Shaping a nanobody for a Streptomyces UbiC transcription regulator-associated domain

How does a binder grip a surface where greasy side chains lie among charges and exposed backbone? Covering the greasy parts pays, but any polar group stripped of water needs a new partner. That is the problem posed by this site on a UbiC transcription regulator-associated domain-containing protein from Streptomyces.

Target: MLEVAEVLPPADVAEALNLPEGGSAVLRHQLLLMDDEPAELVKSYHPLEIARGTAITERRRITGGTPALLADLGHPPRLSVDRVSARVPTQEQYKALRLPSDLPVLRTLRVVYSDDERPIEATVMVKAGHLYELQYEFTPD

Starting nanobody: QVQLVESGGGLVQAGGSLRLSCAASGFTFSSHVMAWYRQAPGKEREWVAAIDSYEINTKYADSVKGRFTISRDNAKNTVYLQMNSLKPEDTAVYYCYVYVREEYWGQGTQVTVSA

Predicted structure:
């Protein structure tokens, strides 16, 4: 299920994207399933000036993936930063993820930057905190 | 052609209320964020409030939060600004705003708040 709309993003997303006060973004909103059960709620936000008039605004899968599209539009992805937190679920998250009433969610805010540290995409990923963990791996040099 | 027409401005005493309306045409109203801006004499135009249609999210400038309420009626292609507890500092021309492929502004409606 995919929904696409122009929205007023949450404060942390608006700040992460350096949106002007009262600025809007294009939201791509998906509920991902695993074995036909809700697994992850994904909200991807693009600044309006990047998204308007492009495939980002279309209610369909982006062929070749969003990173390639952004690069073709003159916004090559250079760096991605994840901010992970535990949160009390919102009402919508409880319903969409079919959560038990007393469980937290794992919330990841991923911000993608292009040249000159310019933010081009913010994605909020929400998962049931009792079903998922984050695995982090790196090679020390 | 995108058109935005504001109405409902006027003279009101401090502490009073006004309701502004903005009738919109020439675009798919129900799929766009609508906003109000204001410009006092000698000052820069400043953002006041905005509303989307996805989950009816609203945002307000700190100077008006708690006193102003933005709303929309998608059946009437109209956005509203309910202004309560008005102060002389709220005196300005109020503009309706939308971004479609470029910025569009209404002609504005004057709000004057007397002491």
């Amino acid at each position: 299920m995919l929904e696409v709309a122009e929205v007023l993003p949450p404060a942390d997303v608006a700040e992460a994207l350096n949106l002007p006060e009262g600025g809007s973004a294009v939201l791509r909103h998906q509920l991902l399933l695993m074995d036909d059960e809700p697994a992850e709620l994904v909200k991807s936000y693009h600044p309006l000036e990047i998204a308007r008039g492009t495939a980002i605004t279309e209610r369909r899968r982006i062929t070749g993936g969003t990173p390639a599209l952004l690069a073709d539009l003159g916004h090559p992805p250079r760096l991605s930063v994840d901010r992970v937190s535990a949160r009390v679920p919102t009402q919508e998250q409880y319903k969409a993820l079919r959560l038990p009433s007393d469980l937290p969610v794992l919330r990841t805010l991923r911000v993608v930057y292009s040249d000159d540290e310019r933010p081009i995409e913010a994605t909020v990923m929400v998962k049931a905190g009792h079903l998922y963990e984050l695995q982090y791996e790196f090679t020390p040099d | 052609q995108v058109q935005l027409v504001e109405s409902g401005g006027g003279l009101v005493q401090a502490g009073g209320s006004l309701r502004l309306s903005c009738a919109a045409s020439g675009f798919t109203f129900s799929s766009h964020v609508m906003a109000w801006y204001r410009q006092a004499p000698g000052k820069e135009r400043e953002w006041v409030a905005a509303i989307d249609s996805y989950e009816i999210n609203t945002k307000y400038a700190d100077s008006v939060k708690g006193r102003f309420t933005i709303s929309r009626d998608n059946a009437k292609n109209t956005v509203y600004l309910q202004m309560n507890s008005l102060k002389p500092e709220d005196t300005a021309v109020y503009y309706c705003y939308v971004y479609v492929r470029e910025e569009y502004w209404g002609q504005g409606t004057q709000v004057t708040v007397s002491a």

All structures and binding effects here are a prediction model's estimates, presumably sensible but never measured. Numbering runs sequentially along each chain, without an antibody scheme. Every mutation is in the binder, and each candidate is compared with its parent, the best design so far.

1. What does phenylalanine in place of Asn57 do, where this CDR2 asparagine only grazes target Leu8? Prediction: The candidate ranks far lower, with no reliable pose. Perhaps the ring lacks room.

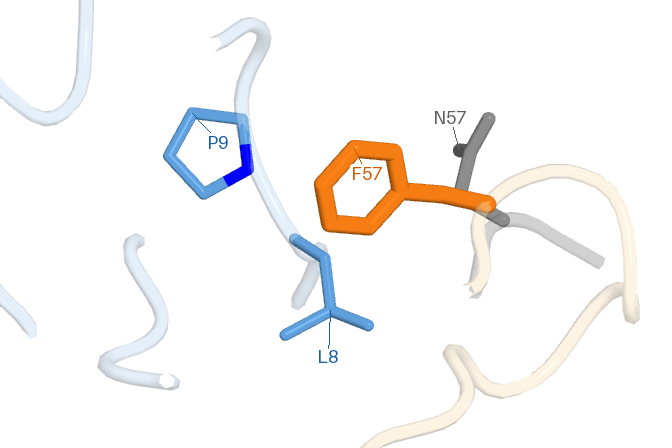
Asn57 (gray) and its replacement phenylalanine (orange), overlaid on the parent's pose, with target Leu8 and Pro9 (blue). These views use one predicted model apiece and draw its polar contacts as dashes; some don't hold up in repeat predictions, and the text doesn't count them.

2. What about glycine in place of Ile51, asparagine in place of Asp52 and histidine in place of Tyr54, all in CDR2? Ile51 brushes target Leu8, while Asp52 lies against target Val7 and Leu8 and hydrogen-bonds to the latter's backbone. Tyr54 covers target Glu3, Ala5, Val7 and Leu27, with hydrogen bonds to Glu3 and His29. Prediction: The trio is far inferior by the score and cannot be placed confidently. No single mutation can be blamed.

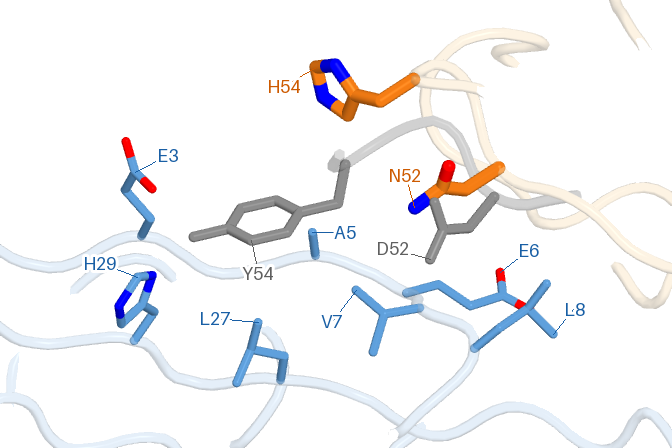
Histidine in place of Tyr54 and asparagine in place of Asp52, overlaid near target Glu3, Val7, Leu8 and His29.

3. What follows from threonine in place of Ser31, tyrosine in place of Glu55 and serine in place of Tyr99? Ser31 in CDR1 skims target Glu6, Glu55 in CDR2 sits near target Glu92, and Tyr99 in CDR3 rests on target Leu48 and Arg52. Prediction: This candidate ranks higher and becomes the parent. Thr31 makes a backbone-to-backbone hydrogen bond with target Glu6. Tyr55 touches target Leu27 and hydrogen-bonds to Lys43 and Glu92, while Ser99 still meets target Leu48 and hydrogen-bonds to Arg52. Binder Val33 gains a backbone hydrogen bond to target Glu6, and binder Asn57 settles against target Leu8, bonding to its backbone. Hydrogen bonds from binder Tyr54 to target Glu3 and from binder Lys59 to the target Pro9 backbone disappear. Relieving repulsion between two glutamates plausibly helps, but no mutation is isolated.

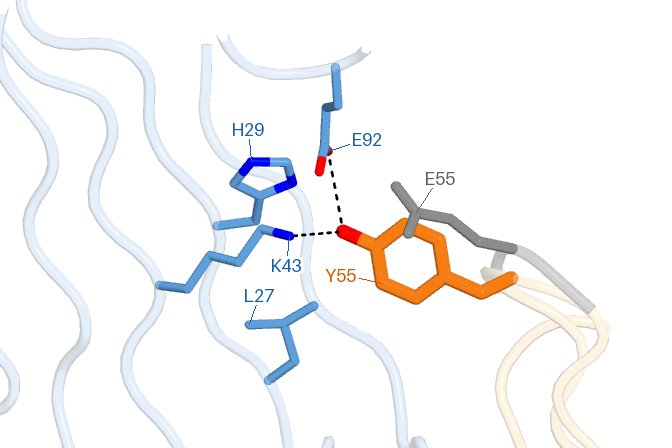
Tyrosine in place of Glu55, with target Leu27, His29, Lys43 and Glu92.

4. How do asparagine in place of Val33, glycine in place of Thr58 and arginine in place of Ser99 fare? Val33 in CDR1 nestles among target Glu6, Val7, Leu8 and Ser24. Thr58 in CDR2 hardly reaches target Leu8, and Ser99 meets target Leu48 and Arg52. Prediction: Together they rank far lower, and no convincing complex forms. A polar group at a greasy contact, a looser backbone or arginine facing arginine could each contribute.

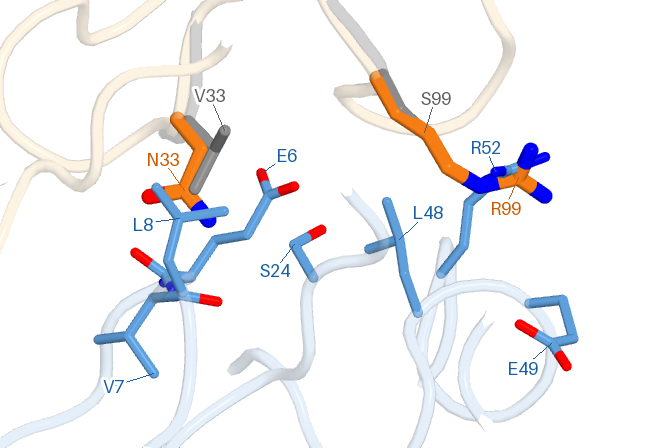
Asparagine in place of Val33 and arginine in place of Ser99, overlaid near target Val7, Leu8, Leu48 and Arg52.

5. And phenylalanine in place of Asn57 in this parent, where the asparagine leans on target Leu8 and bonds to its backbone? Prediction: It again ranks far lower, without a dependable pose. Since it also fails when there is no such bond to lose, bulk seems the likelier cause.

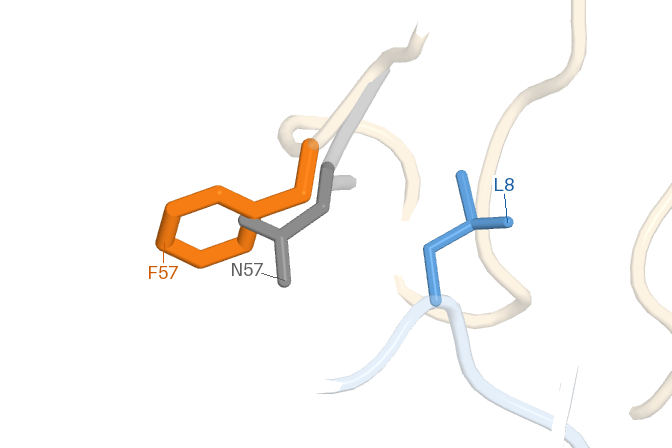
Phenylalanine in place of Asn57, overlaid beside target Leu8.

6. What happens with alanine in place of Val33, whose branched side chain sits against target Glu6, Val7, Leu8 and Ser24? Prediction: By the score, alanine is far inferior, and the binder's placement becomes uncertain. A lone methyl group probably leaves too much of this space unfilled.

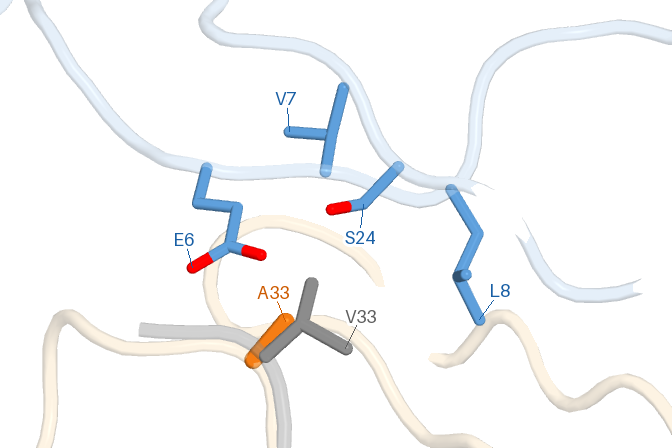
Alanine in place of Val33, overlaid among target Glu6, Val7, Leu8 and Ser24.

7. What comes of phenylalanine in place of Tyr97, a CDR3 residue in glancing contact with target Arg52? Prediction: The two rank about level, and the parent stays. Phe97 has no lasting target contact, so the hydroxyl appears to contribute little.

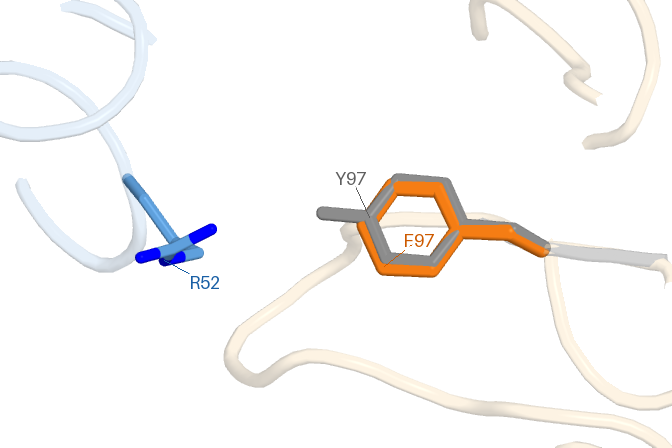
Phenylalanine in place of Tyr97, with target Arg52.

8. How about serine in place of Tyr54, which spreads over target Glu3, Ala5, Val7 and Leu27 and hydrogen-bonds to His29? Prediction: Serine ranks lower. It keeps no steady hold on the target. Binder Tyr55 also loses its hydrogen bonds to target Lys43 and Glu92, as does binder Asn57 to the target Leu8 backbone. The ring seems both to cover the target's strands and to position its own loop.

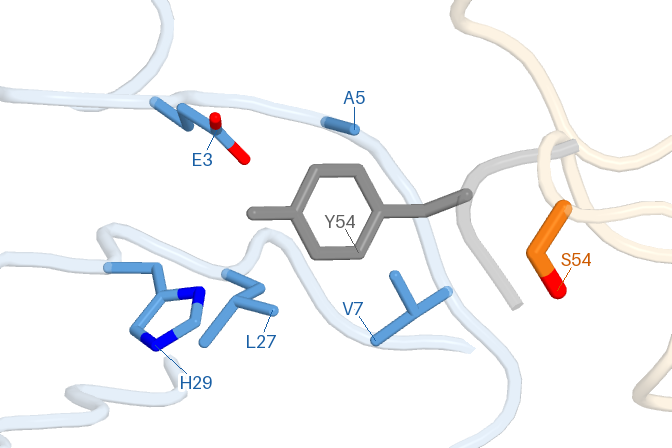
Serine in place of Tyr54, with target Glu3, Ala5, Val7, Leu27 and His29.

9. What would threonine in place of Val33 do against target Glu6, Val7, Leu8 and Ser24? Prediction: This candidate ranks far lower and yields no trustworthy pose. Threonine has nearly valine's shape but swaps a methyl for a hydroxyl, which suggests that the contact needs to be nonpolar.

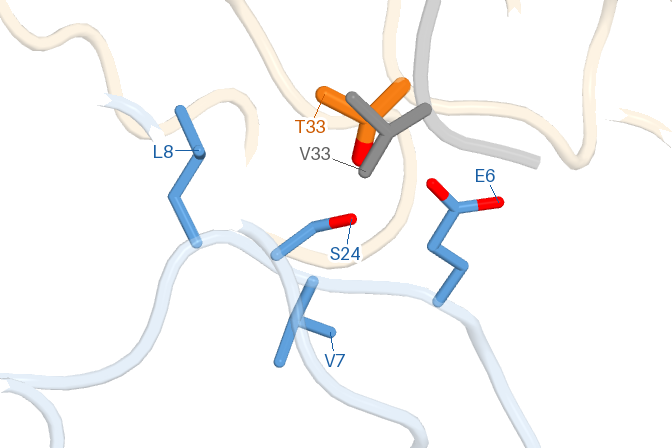
Threonine in place of Val33, with target Glu6, Val7, Leu8 and Ser24.

10. Where does tyrosine in place of Asp52 lead, given that the aspartate touches target Val7 and hydrogen-bonds to the Leu8 backbone? Prediction: The result is far inferior by the score, with the pose unresolved. The ring is probably too large, and it removes a carboxylate suited to accepting a backbone hydrogen bond.

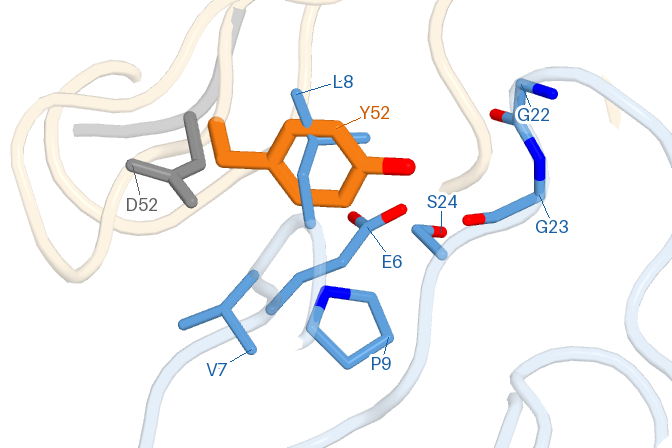
Tyrosine in place of Asp52, overlaid near target Val7, Leu8, Pro9 and Ser24.

11. What of serine in place of Tyr54, serine in place of Asn57 and glycine in place of Tyr97? Tyr54 covers the target strands around Val7 and Leu27, Asn57 holds target Leu8, and Tyr97 grazes target Arg52. Prediction: The combination ranks far lower and finds no settled position. Ser54 alone is already costly, and the other mutations may deepen the loss, though their shares are unknown.

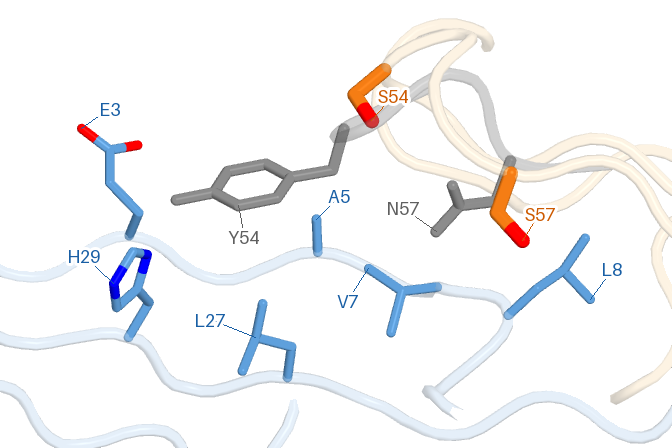
Serines in place of Tyr54 and Asn57, overlaid near target Val7, Leu8, Leu27 and His29.

12. How does histidine in place of Val33 compare, at the valine's contact with target Glu6, Val7, Leu8 and Ser24? Prediction: Histidine is far inferior by the score, and no credible pose emerges. It is larger and more polar. Taken with alanine and threonine, it suggests that both size and greasiness matter here.

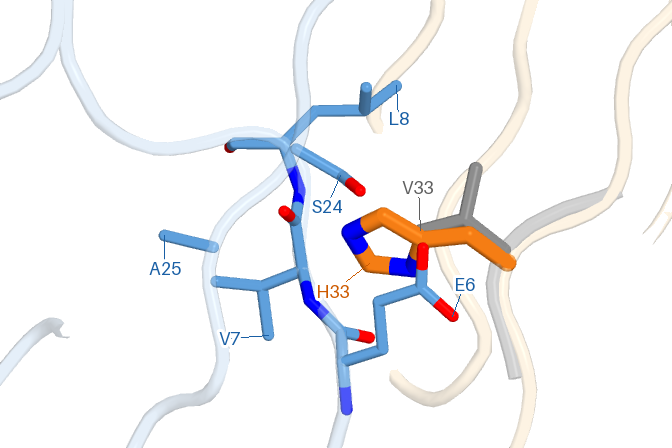
Histidine in place of Val33, overlaid among target Glu6, Val7, Leu8 and Ser24.

13. What does phenylalanine in place of Ser99 bring, where serine touches target Leu48 and hydrogen-bonds to Arg52? Prediction: The ranking is essentially unchanged, so the parent is kept. Phe99 lies against both residues without that hydrogen bond, and binder Lys59 regains its bond to the target Pro9 backbone. The gains and losses may cancel.

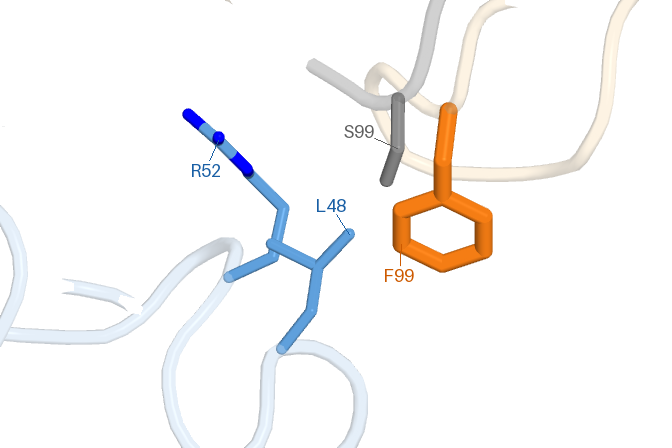
Phenylalanine in place of Ser99, with target Leu48 and Arg52.

14. What about glutamate in place of Asp52, which rests on target Val7 and bonds to the Leu8 backbone? Prediction: Glutamate is superior by the score and is carried forward. Glu52 keeps both contacts and also presses against target Leu8. Binder Tyr55 now packs against target Glu92, while binder Asn57 loses its hydrogen bond to target Leu8. Unlike tyrosine, glutamate retains the carboxylate, and its extra methylene probably adds contact without crowding.

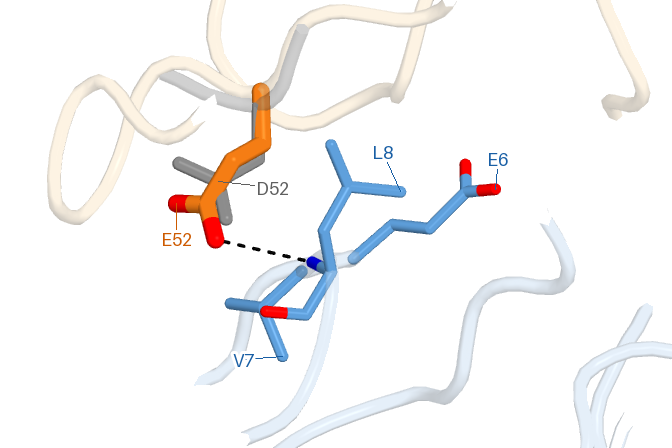
Glutamate in place of Asp52, with target Glu6, Val7 and Leu8.

15. What happens with glycine in place of Ile56, a CDR2 residue with no persistent target contact? Prediction: The candidate ranks higher, and the mutation is kept. Gly56 has no lasting contact either, so contacts do not explain the gain. Glycine may let the loop turn more easily.

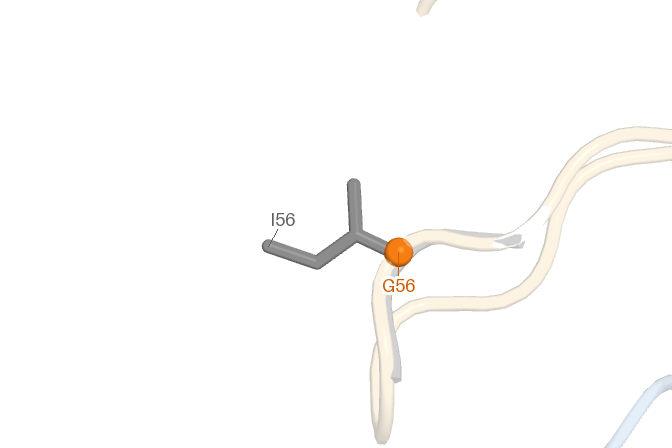
Glycine in place of Ile56, with no target residue near enough to draw.

The best design overall carries Thr31, Glu52, Tyr55, Gly56 and Ser99. It ranks far higher than the start, and its interface is predicted with confidence.

Final nanobody: QVQLVESGGGLVQAGGSLRLSCAASGFTFSTHVMAWYRQAPGKEREWVAAIESYYGNTKYADSVKGRFTISRDNAKNTVYLQMNSLKPEDTAVYYCYVSVREEYWGQGTQVTVSA

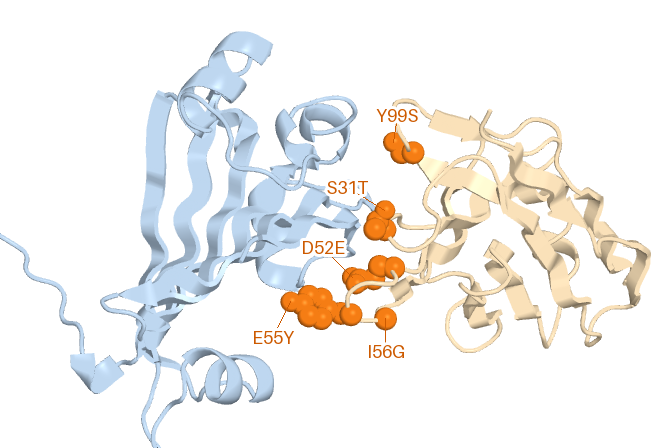
The final complex, with the target pale blue, the binder pale orange and the side chains that differ from the start as orange spheres.

So what does this target want? The predictions favor a binder that grips the target stretch from Glu6 to Pro9 through both packing and hydrogen bonds. Binder Thr31 and Val33 bond through their backbones to target Glu6, while binder Glu52 and Lys59 bond to the backbones of target Leu8 and Pro9. Binder Ala50 also covers target Leu8, and framework Trp47 rests on target Glu21 and Gly22.

On the binder, the predictions favor compact, nonpolar valine at 33, glutamate at 52 and a broad tyrosine ring at 54. Tyrosine at 55 offers target Lys43 and Glu92 a neutral partner, though its benefit is seen only alongside other mutations. Glycine is preferred to isoleucine at 56, and positions 97 and 99 both tolerate phenylalanine. The predictions disfavor a smaller or more polar residue at 33, a bulky ring at 52 or 57, and trimming away the ring at 54.